Designing a minibinder against a bdelloid protein

A tyrosine offers its aromatic ring from a beta strand of the target, an endonuclease/exonuclease/phosphatase domain-containing protein from Bdelloidea. A 65-residue minibinder lies along that strand. Every structure and outcome here is computed, with nothing measured in a lab.

Target, possibly one domain of the protein: MASSMKWSVPETIDIAKHKSQQEFVVISWNVLHMIHEINYVYDSSPVINRYSINNDFSNEKIRLNDITKTLSELLIKHSTMECFICLQEVPGDLLPMLHEMFDSHANSILACKPVMHIQTYSRKPRIRVRQGSSVYNDSNESLVTIHYNPKIISIEKALGLENEKKSVLYNDQVLWTPCPTDAGKGALTVTTISGLSVVNAHVPYNNQAASLLLRNILWPENNNPFVFVGDINRGSKAFMNIVTKITVRKPSSNLLFPITTHKPTRVGLSPNGTLYKVWIDHYLVSASLKHLAISPAMVYDDIGDISDHYPILLQFKNT

Starting binder: DAFEDAFDRLKDFLERNRFEVSDEDAREFVRRKFREDRDRDDDDFFSFSVTIPPDPDGSRSFTLR

Here is the predicted structure of the unmutated complex.
């Protein structure tokens, strides 16, 4: 394997973008990086209890297997349509499990191997070492956008690109937008050959930091199809107040429309031990996509306490 | 020091994913990121992008940015 390989598309390729948008689904899930749970003083969270993390930090591997199984099921369920899975708080140890799972499904249940776009950061872990317990040492945390397009081969043939290597022909454009004042927070934008942009966001809890991040996102200017999703760390009204201020001077055709989930998206634990549920994972869709969205967005809480967030899903009809 | 910490963290990431990169290439990547990111607020953070495309010829490939 080469020490570093850069994938490039020749600058002079006149690719007429594939304008037709097939049906697609956008899924978002904050999978919980265990460092955040371990750093809390309160050791009785549902996730820690389900996996007995406080007894043995190696039990985290069991949780990561459950995450991988859930994602495998979501990909298989949507294997006939274009699928985006937007993940936040992805531990470094999950990444090899995901591309192994992709390898096992490619060219069989899945028409092709999904592309994985990763924005990762590492920091010195703040791990409390418990007496007699193992040490948790995964210092990598990522935003990950998985892009699966079962019709990519047909699109390549329609564009006359079947002689190119497949990695060149996926042709996703990727942009990272960091939060200037909260390291590790940001937005990973994927723009496909059909012109669809999908933003995977992990927005700071602090409102000023959130505003700085959101101001830097390339919001759509015209009828371009655009989906924004992720862990927003606040309710939809508070989120839209920030977005409206940032976009007030945009043309009306660029208006962004929230799509509500049918259930709360996260379970939290108060200091007194009471569980509570909140809506803090949200969709914004462009005007061009609003009436294609199959509302409401769904919450997959059947998985239980794999994460303190649940996967959310929004499906879009074709034109 | 901040450079060696970032190099160690990059090597940890590469090993976890079974990505094969020489120490020389990894150090050069870290040097490039340090030159590009002069306004870093926190020496404890090192950030980078990876794309793992489909395997058109059966080999595993990736890019670093």
């Amino acid at each position: 394997m080469a020490s570093s390989m850069k994938w490039s598309v020749p600058e002079t390729i006149d690719i007429a973008k594939h304008k037709s948008q097939q049906e697609f689904v956008v899924i978002s899930w904050n999978v919980l990086h265990m460092i955040h749970e371990i750093n809390y003083v309160y050791d009785s969270s549902p996730v820690i209890n389900r996996y007995s993390i406080n007894n043995d930090f190696s039990n985290e591997k069991i949780r990561l297997n459950d995450i991988t199984k859930t994602l495998s099921e979501l990909l298989i369920k949507h294997s006939t349509m274009e699928c985006f899975i937007c993940l936040q708080e992805v531990p470094g140890d999950l990444l090899p499990m995901l591309h192994e799972m992709f390898d096992s499904h490619a060219n069989s249940i899945l028409a092709c191997k999904p592309v994985m776009h990763i924005q990762t950061y590492s920091r010195k872990p703040r791990i409390r070492v418990r007496q007699g317990s193992s040490v948790y040492n995964d210092s990598n945390e990522s935003l990950v956008t998985i892009h699966y397009n079962p019709k990519i081969i047909s699109i390549e043939k329609a564009l006359g690109l079947e002689n190119e290597k497949k990695s060149v022909l996926y042709n996703d454009q990727v942009l990272w937008t960091p939060c200037p004042t909260d390291a590790g927070k940001g937005a990973l934008t994927v723009t496909t050959i059909s012109g669809l942009s999908v933003v995977n966001a992990h927005v700071p809890y602090n409102n000023q930091a959130a505003s700085l991040l959101l101001r830097n996102i390339l919001w759509p200017e015209n009828n371009n199809p655009f989906v924004f999703v992720g862990d927003i760390n606040r309710g939809s009204k508070a989120f839209m107040n920030i977005v409206t201020k940032i976009t007030v001077r945009k043309p009306s055709s660029n208006l962004l429309f929230p799509i509500t989930t049918h259930k709360p998206t996260r379970v939290g634990l108060s200091p007194n031990g009471t569980l509570y549920k909140v809506w803090i994972d949200h969709y914004l869709v462009s005007a061009s996509l609003k009436h294609l969205a199959i509302s409401p967005a769904m919450v997959y809480d059947d998985i239980g306490d794999i994460s303190d967030h649940y996967p959310i899903l929004l499906q879009f009809k074709n034109t | 020091d901040a450079f060696e910490d970032a190099f160690d963290r990059l090597k940890d990431f590469l090993e976890r994913n079974r990505f094969e990169v020489s120490d020389e290439d990894a150090r050069e990547f870290v040097r490039r990121k340090f030159r590009e990111d002069r306004d870093r607020d926190d020496d404890d953070f090192f950030s980078f992008s990876v794309t793992i495309p489909p395997d058109p010829d059966g080999s595993r490939s990736f890019t670093l940015r």

The binder's first strand pairs with the target's backbone from Met116 to Ser122. Its first helix rests against target Leu95 and Asp93, and its second strand reaches target His99 and Lys6. Each candidate carries edits to the parent, the best binder so far.

Is it correct to say that Arg16Glu/Arg18Lys/Ile52His outperforms the parent in binding?

Prediction: Incorrect; it underperforms badly. In the parent, Arg16 on the first helix forms a salt bridge with target Asp93, loop residue Arg18 forms one with target Glu100, and Ile52 pairs with the backbone of target Met116. Glutamate could repel Asp93, but the candidate cannot be placed reliably, and no single edit can be blamed.

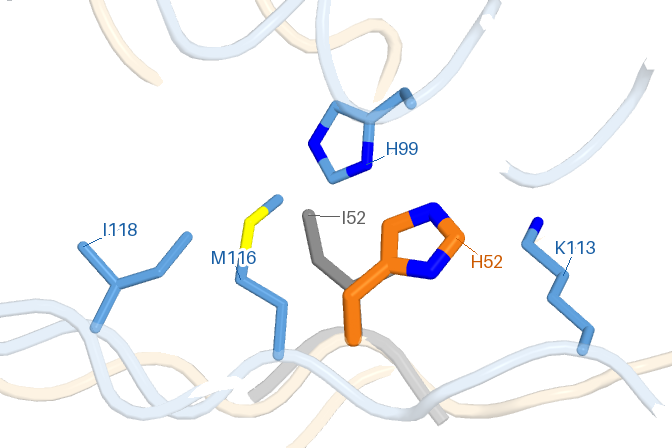
Ile52His near target His99, Met116 and Ile118, with the old side chain gray, the new one orange and target residues blue. These views use one predicted model apiece and draw its polar contacts as dashes; a bond that most other predictions lack is treated as absent in the text.

How does Asp5Ser/Arg32Tyr/Phe62Tyr change binding?

Prediction: It erodes binding severely, leaving no dependable pose. Serine cannot keep the first helix's salt bridge from Asp5 to target Lys124. Binder Arg32, on the second helix, has no lasting target contact, and Phe62, on the second strand, only grazes target Ser3 and Met5. The lost charge is one possible cause.

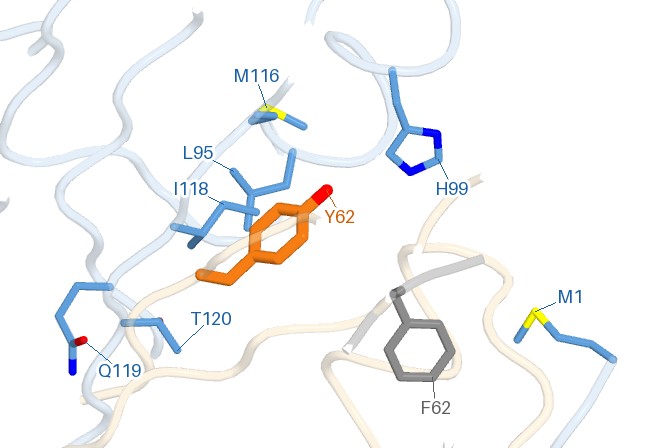
Phe62Tyr overlaid on the parent's pose, with target Leu95, His99 and Ile118.

How would you describe the impact of Phe48Asn/Ile52Lys/Thr63Asp on binding?

Prediction: Strongly negative, most likely. The parent's Phe48 and Ile52 pair with target Thr120 and Met116, while its Thr63 leans on target Lys6. No trustworthy pose emerges. Replacing hydrophobic side chains with polar ones may unsettle the pairing strand, though the edits' effects cannot be separated.

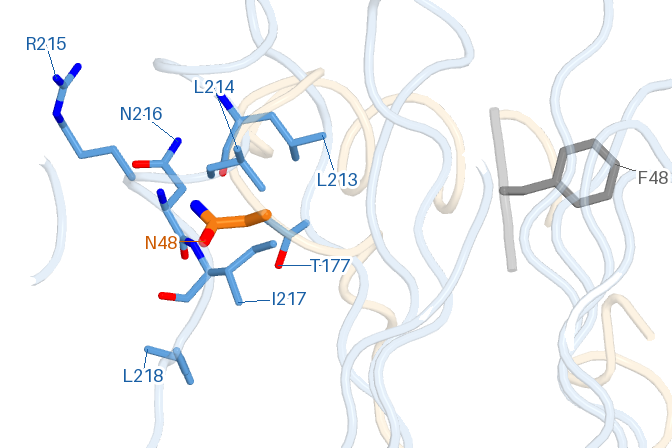
Phe48Asn overlaid on the parent's pose, with target Thr177 and Leu213 through Leu218.

Does the binder bind better with Phe13Ser?

Prediction: No, worse. From the first helix, Phe13 lies against target Leu95, Thr120 and Asn140. Serine hydrogen-bonds to Asn140, as binder Asp12 now does, but gives up the packing. This suggests that hydrophobic bulk is worth more here than added polar contacts.

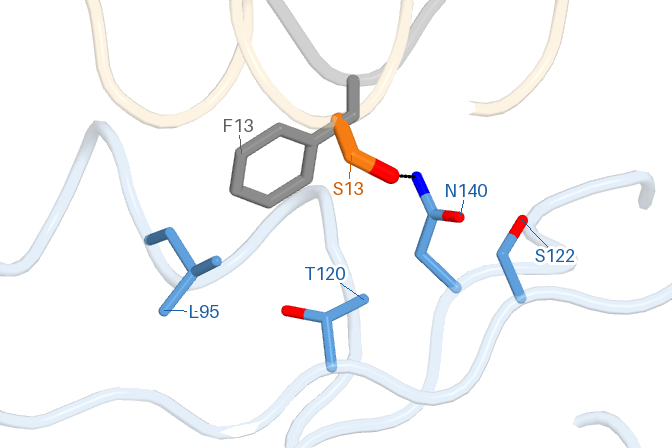
Phe13Ser with target Leu95, Thr120, Ser122 and Asn140.

Briefly: Glu20Lys/Phe45Leu/Val50Tyr and binding?

Prediction: Greatly impairs it. In the parent, loop residue Glu20 brushes the target's N-terminus, Phe45 sits against target Tyr121, Arg123 and Ala183, and Val50 meets target Ile118. Tyrosine might crowd the paired strands, but without a reliable pose that remains a guess.

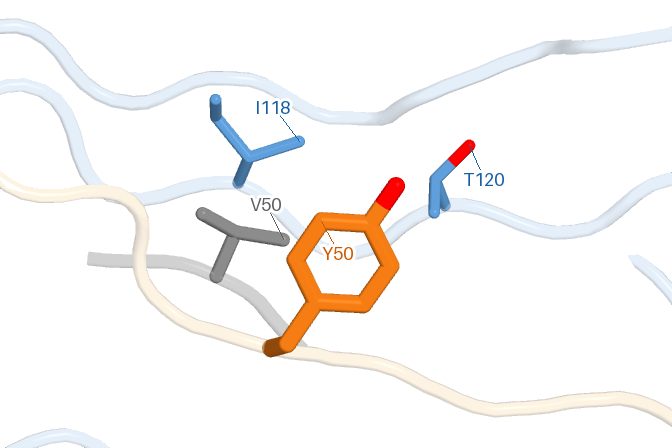
Val50Tyr overlaid on the parent's pose, with target Ile118 and Thr120.

With Asn17Lys/Glu20Arg/Phe62Val, would the binder hold on more firmly?

Prediction: No, far less firmly, and its placement becomes uncertain. Binder Asn17, on the first helix, only skims target Leu95, Pro96 and His99, and the other edited residues are similarly peripheral. The contacts do not explain the loss.

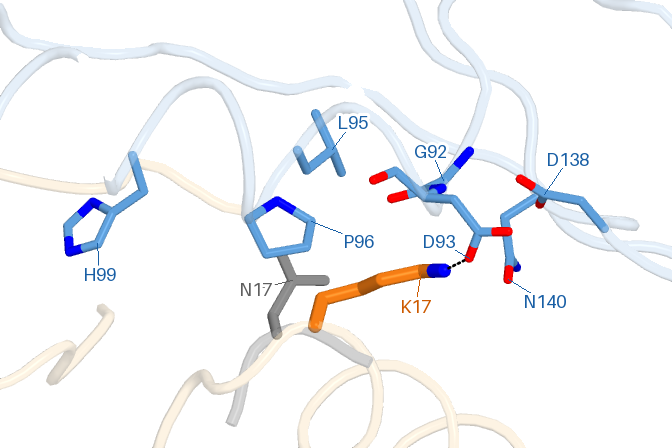
Asn17Lys with target Leu95, Pro96 and His99.

Is it correct to say that Ser47Leu outperforms the parent?

Prediction: Incorrect; it falls far behind, with no credible pose. On the first strand, Ser47 hydrogen-bonds to target Gln119 and the Thr120 backbone while touching Tyr121. A leucine side chain cannot form hydrogen bonds, so this position probably needs a polar group.

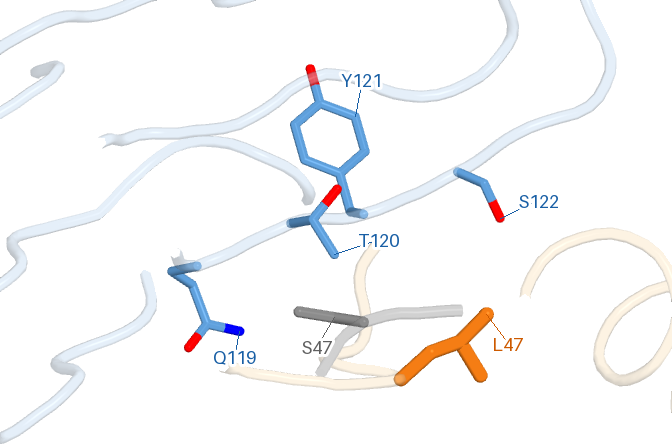
Ser47Leu overlaid on the parent's pose, with target Gln119 through Ser122.

How does Pro53Thr change binding?

Prediction: It boosts binding greatly. Either residue makes only glancing contact near target Val115, but other contacts change. Binder Ile52 now packs against target His99, Pro54 against target Lys113, and Phe45 against target Gly184. Binder Asp55 loses both an unfavorable approach to target Asp103 and a salt bridge with Lys113.

Proline restricts the backbone and lacks an amide hydrogen, whereas threonine suits beta structure, so the first strand plausibly settles better. This candidate becomes the parent.

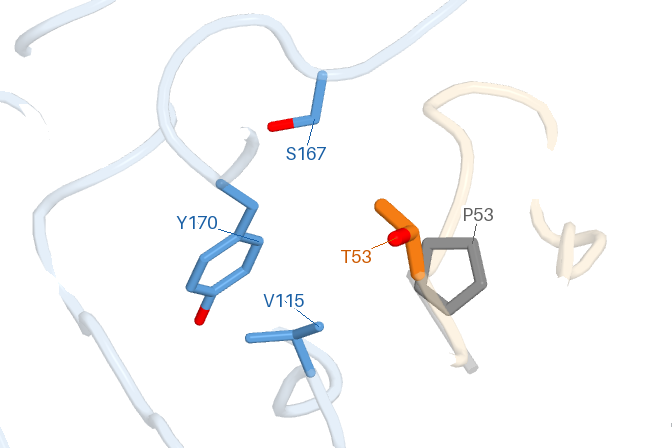
Pro53Thr with target Val115, Ser167 and Tyr170.

What is the impact of Ser47Gln/Ser49Thr/Arg65Tyr on binding?

Prediction: Positive, most likely. Binder Gln47 keeps the hydrogen bond to target Gln119 and reaches target Trp176 with another. Binder Thr49 also keeps its bond to Gln119 while adding packing against target Val174. At the binder's C-terminus, Tyr65 rests on that valine, which arginine hardly reached.

Covering hydrophobic surface while preserving polar contacts may explain the gain, though the credit belongs to the set. All three edits join the parent.

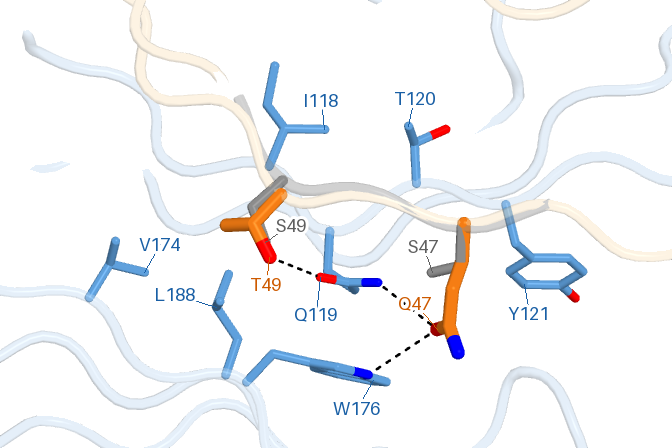
Ser47Gln/Ser49Thr with target Gln119, Tyr121, Val174 and Trp176.

Does the binder bind better with Phe45Leu/Gln47Ser/Thr53Val?

Prediction: No, much worse. Leu45 loses touch with target Gly184, and Ser47 falls short of target Trp176. Val53 gains packing against target Val115, but binder Val50 and Pro54 lose theirs against target Ile118 and Tyr170. The strand seems to fit less closely, and no individual edit is isolated as the cause.

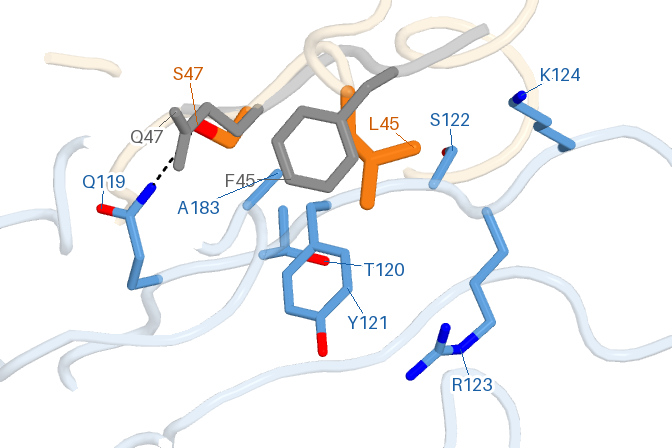
Phe45Leu/Gln47Ser with target Gln119, Tyr121, Arg123 and Ala183.

Briefly: Thr49Phe/Pro54Glu/Asp55Trp and binding?

Prediction: Sharply impairs it, and the pose shifts. Phe49 trades target Gln119 and Val174 for Tyr121. Binder Pro54 nestles among target Lys113, Pro114, Val115 and Tyr170 in the parent, whereas Glu54 hydrogen-bonds to target His99 and pairs with Met116, leaving Val115 to binder Trp55. Since Met116 normally partners binder Ile52, the strand appears to slip out of register.

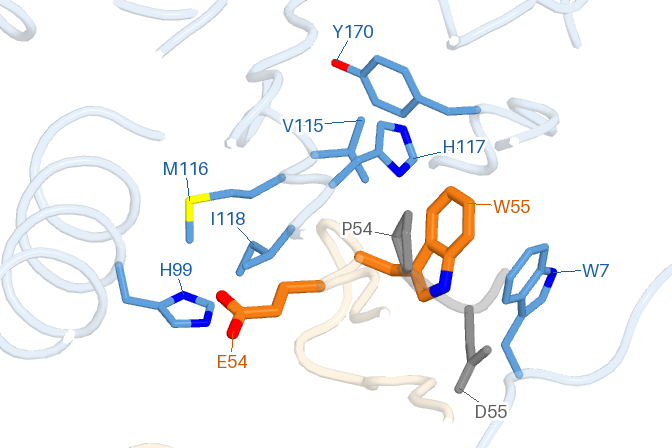
Pro54Glu/Asp55Trp with target His99, Val115 and Met116, the parent overlaid on the new pose.

Would Phe45Val make the binder hold on more firmly?

Prediction: No, about as firmly as before. Valine still meets target Tyr121, Arg123 and Ala183, although the Gly184 contact goes, as does the bond from binder Gln47 to target Trp176. Neither seems essential, so losing this ring is unlikely by itself to explain the earlier Phe45Leu candidates. The parent keeps Phe45.

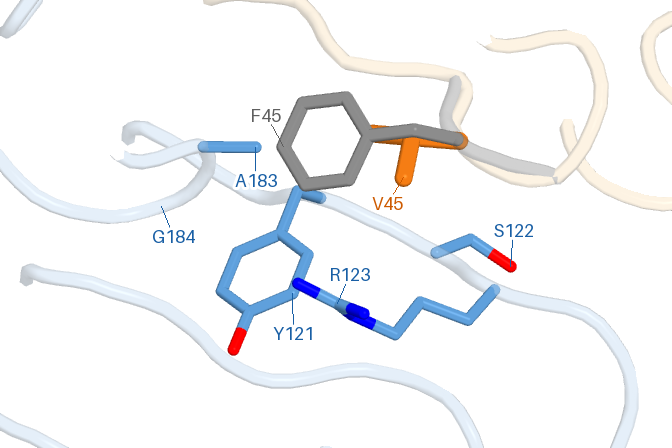
Phe45Val with target Tyr121, Arg123, Ala183 and Gly184.

Is it correct to say that Ser61Arg outperforms the parent?

Prediction: Incorrect; performance is on par. Serine on the second strand scarcely meets the target, while arginine stretches across target Lys6, Ser8 and Val168. Meanwhile binder Pro56 leaves target Lys165 and Lys166, and Phe45 leaves target Arg123. Gains and losses may cancel, and the edit is not kept.

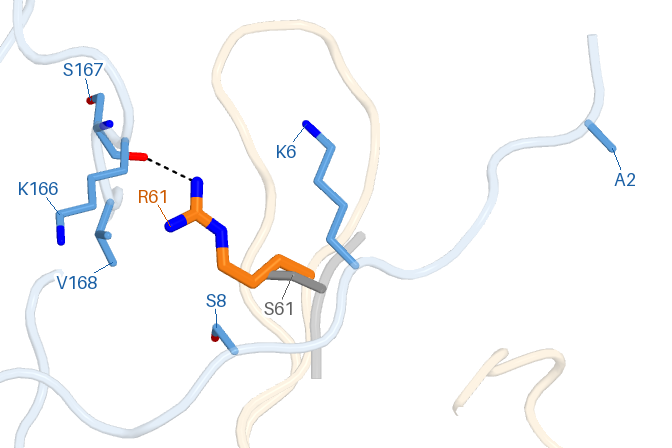
Ser61Arg with target Lys6, Ser8, Lys166 and Val168.

How does Glu20Ile/Arg32His/Leu64Ile change binding?

Prediction: It erodes binding. Binder positions 20 and 32 still make little or no target contact. On the second strand, Ile64 turns a light touch into packing with target Met5 and backbone pairing with Lys6. However, binder Asp44, Thr49 and Val50 lose packing against target Lys124, Val174 and Ile118, respectively, which may outweigh that gain. The parent stays.

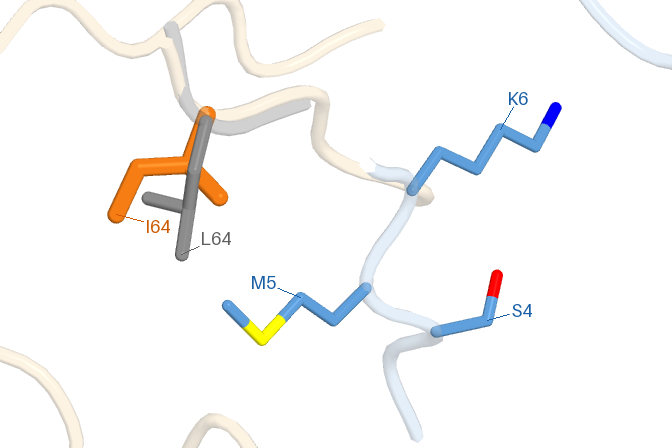
Leu64Ile with target Ser4, Met5 and Lys6.

The best design overall carries Ser47Gln/Ser49Thr/Pro53Thr/Arg65Tyr and is predicted to bind far better than the start.

Final binder: DAFEDAFDRLKDFLERNRFEVSDEDAREFVRRKFREDRDRDDDDFFQFTVTITPDPDGSRSFTLY

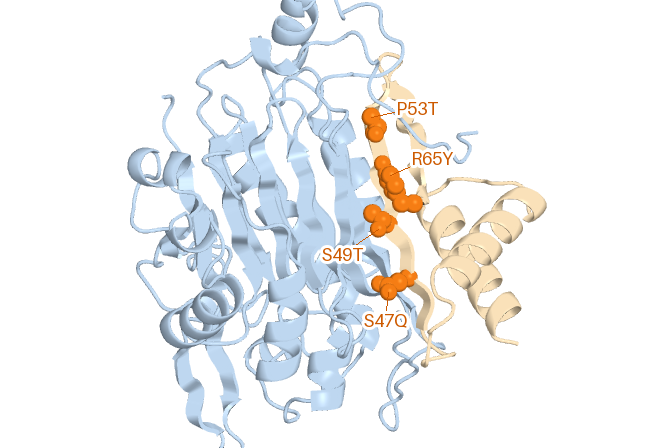
The final complex, with the target pale blue, the binder pale orange and side chains that differ from the start as orange spheres.

The predictions favor a binder strand paired in register with target Met116 through Lys124, with hydrophobic Phe46, Phe48, Val50 and Ile52 supplying backbone bonds. Binder positions 47 and 49 do best with polar side chains that reach target Gln119, here glutamine and threonine. Threonine is preferred to proline at 53, while 45 accepts phenylalanine or valine against target Tyr121.

Around that strand, the favored binder keeps bulky Phe13 on target Leu95, positive Arg16 beside target Asp93 and Asp138, Pro54 against target Val115, Arg60 by target Asp103, and Tyr65 over target Val174. The predictions argue directly against serine at binder position 13 and leucine at 47. Less certainly, since those edits come in groups, they discourage polar replacements at 48 and 52, large rings at 49 and 50, changes to Phe62, and peripheral contacts gained at the expense of the central strand.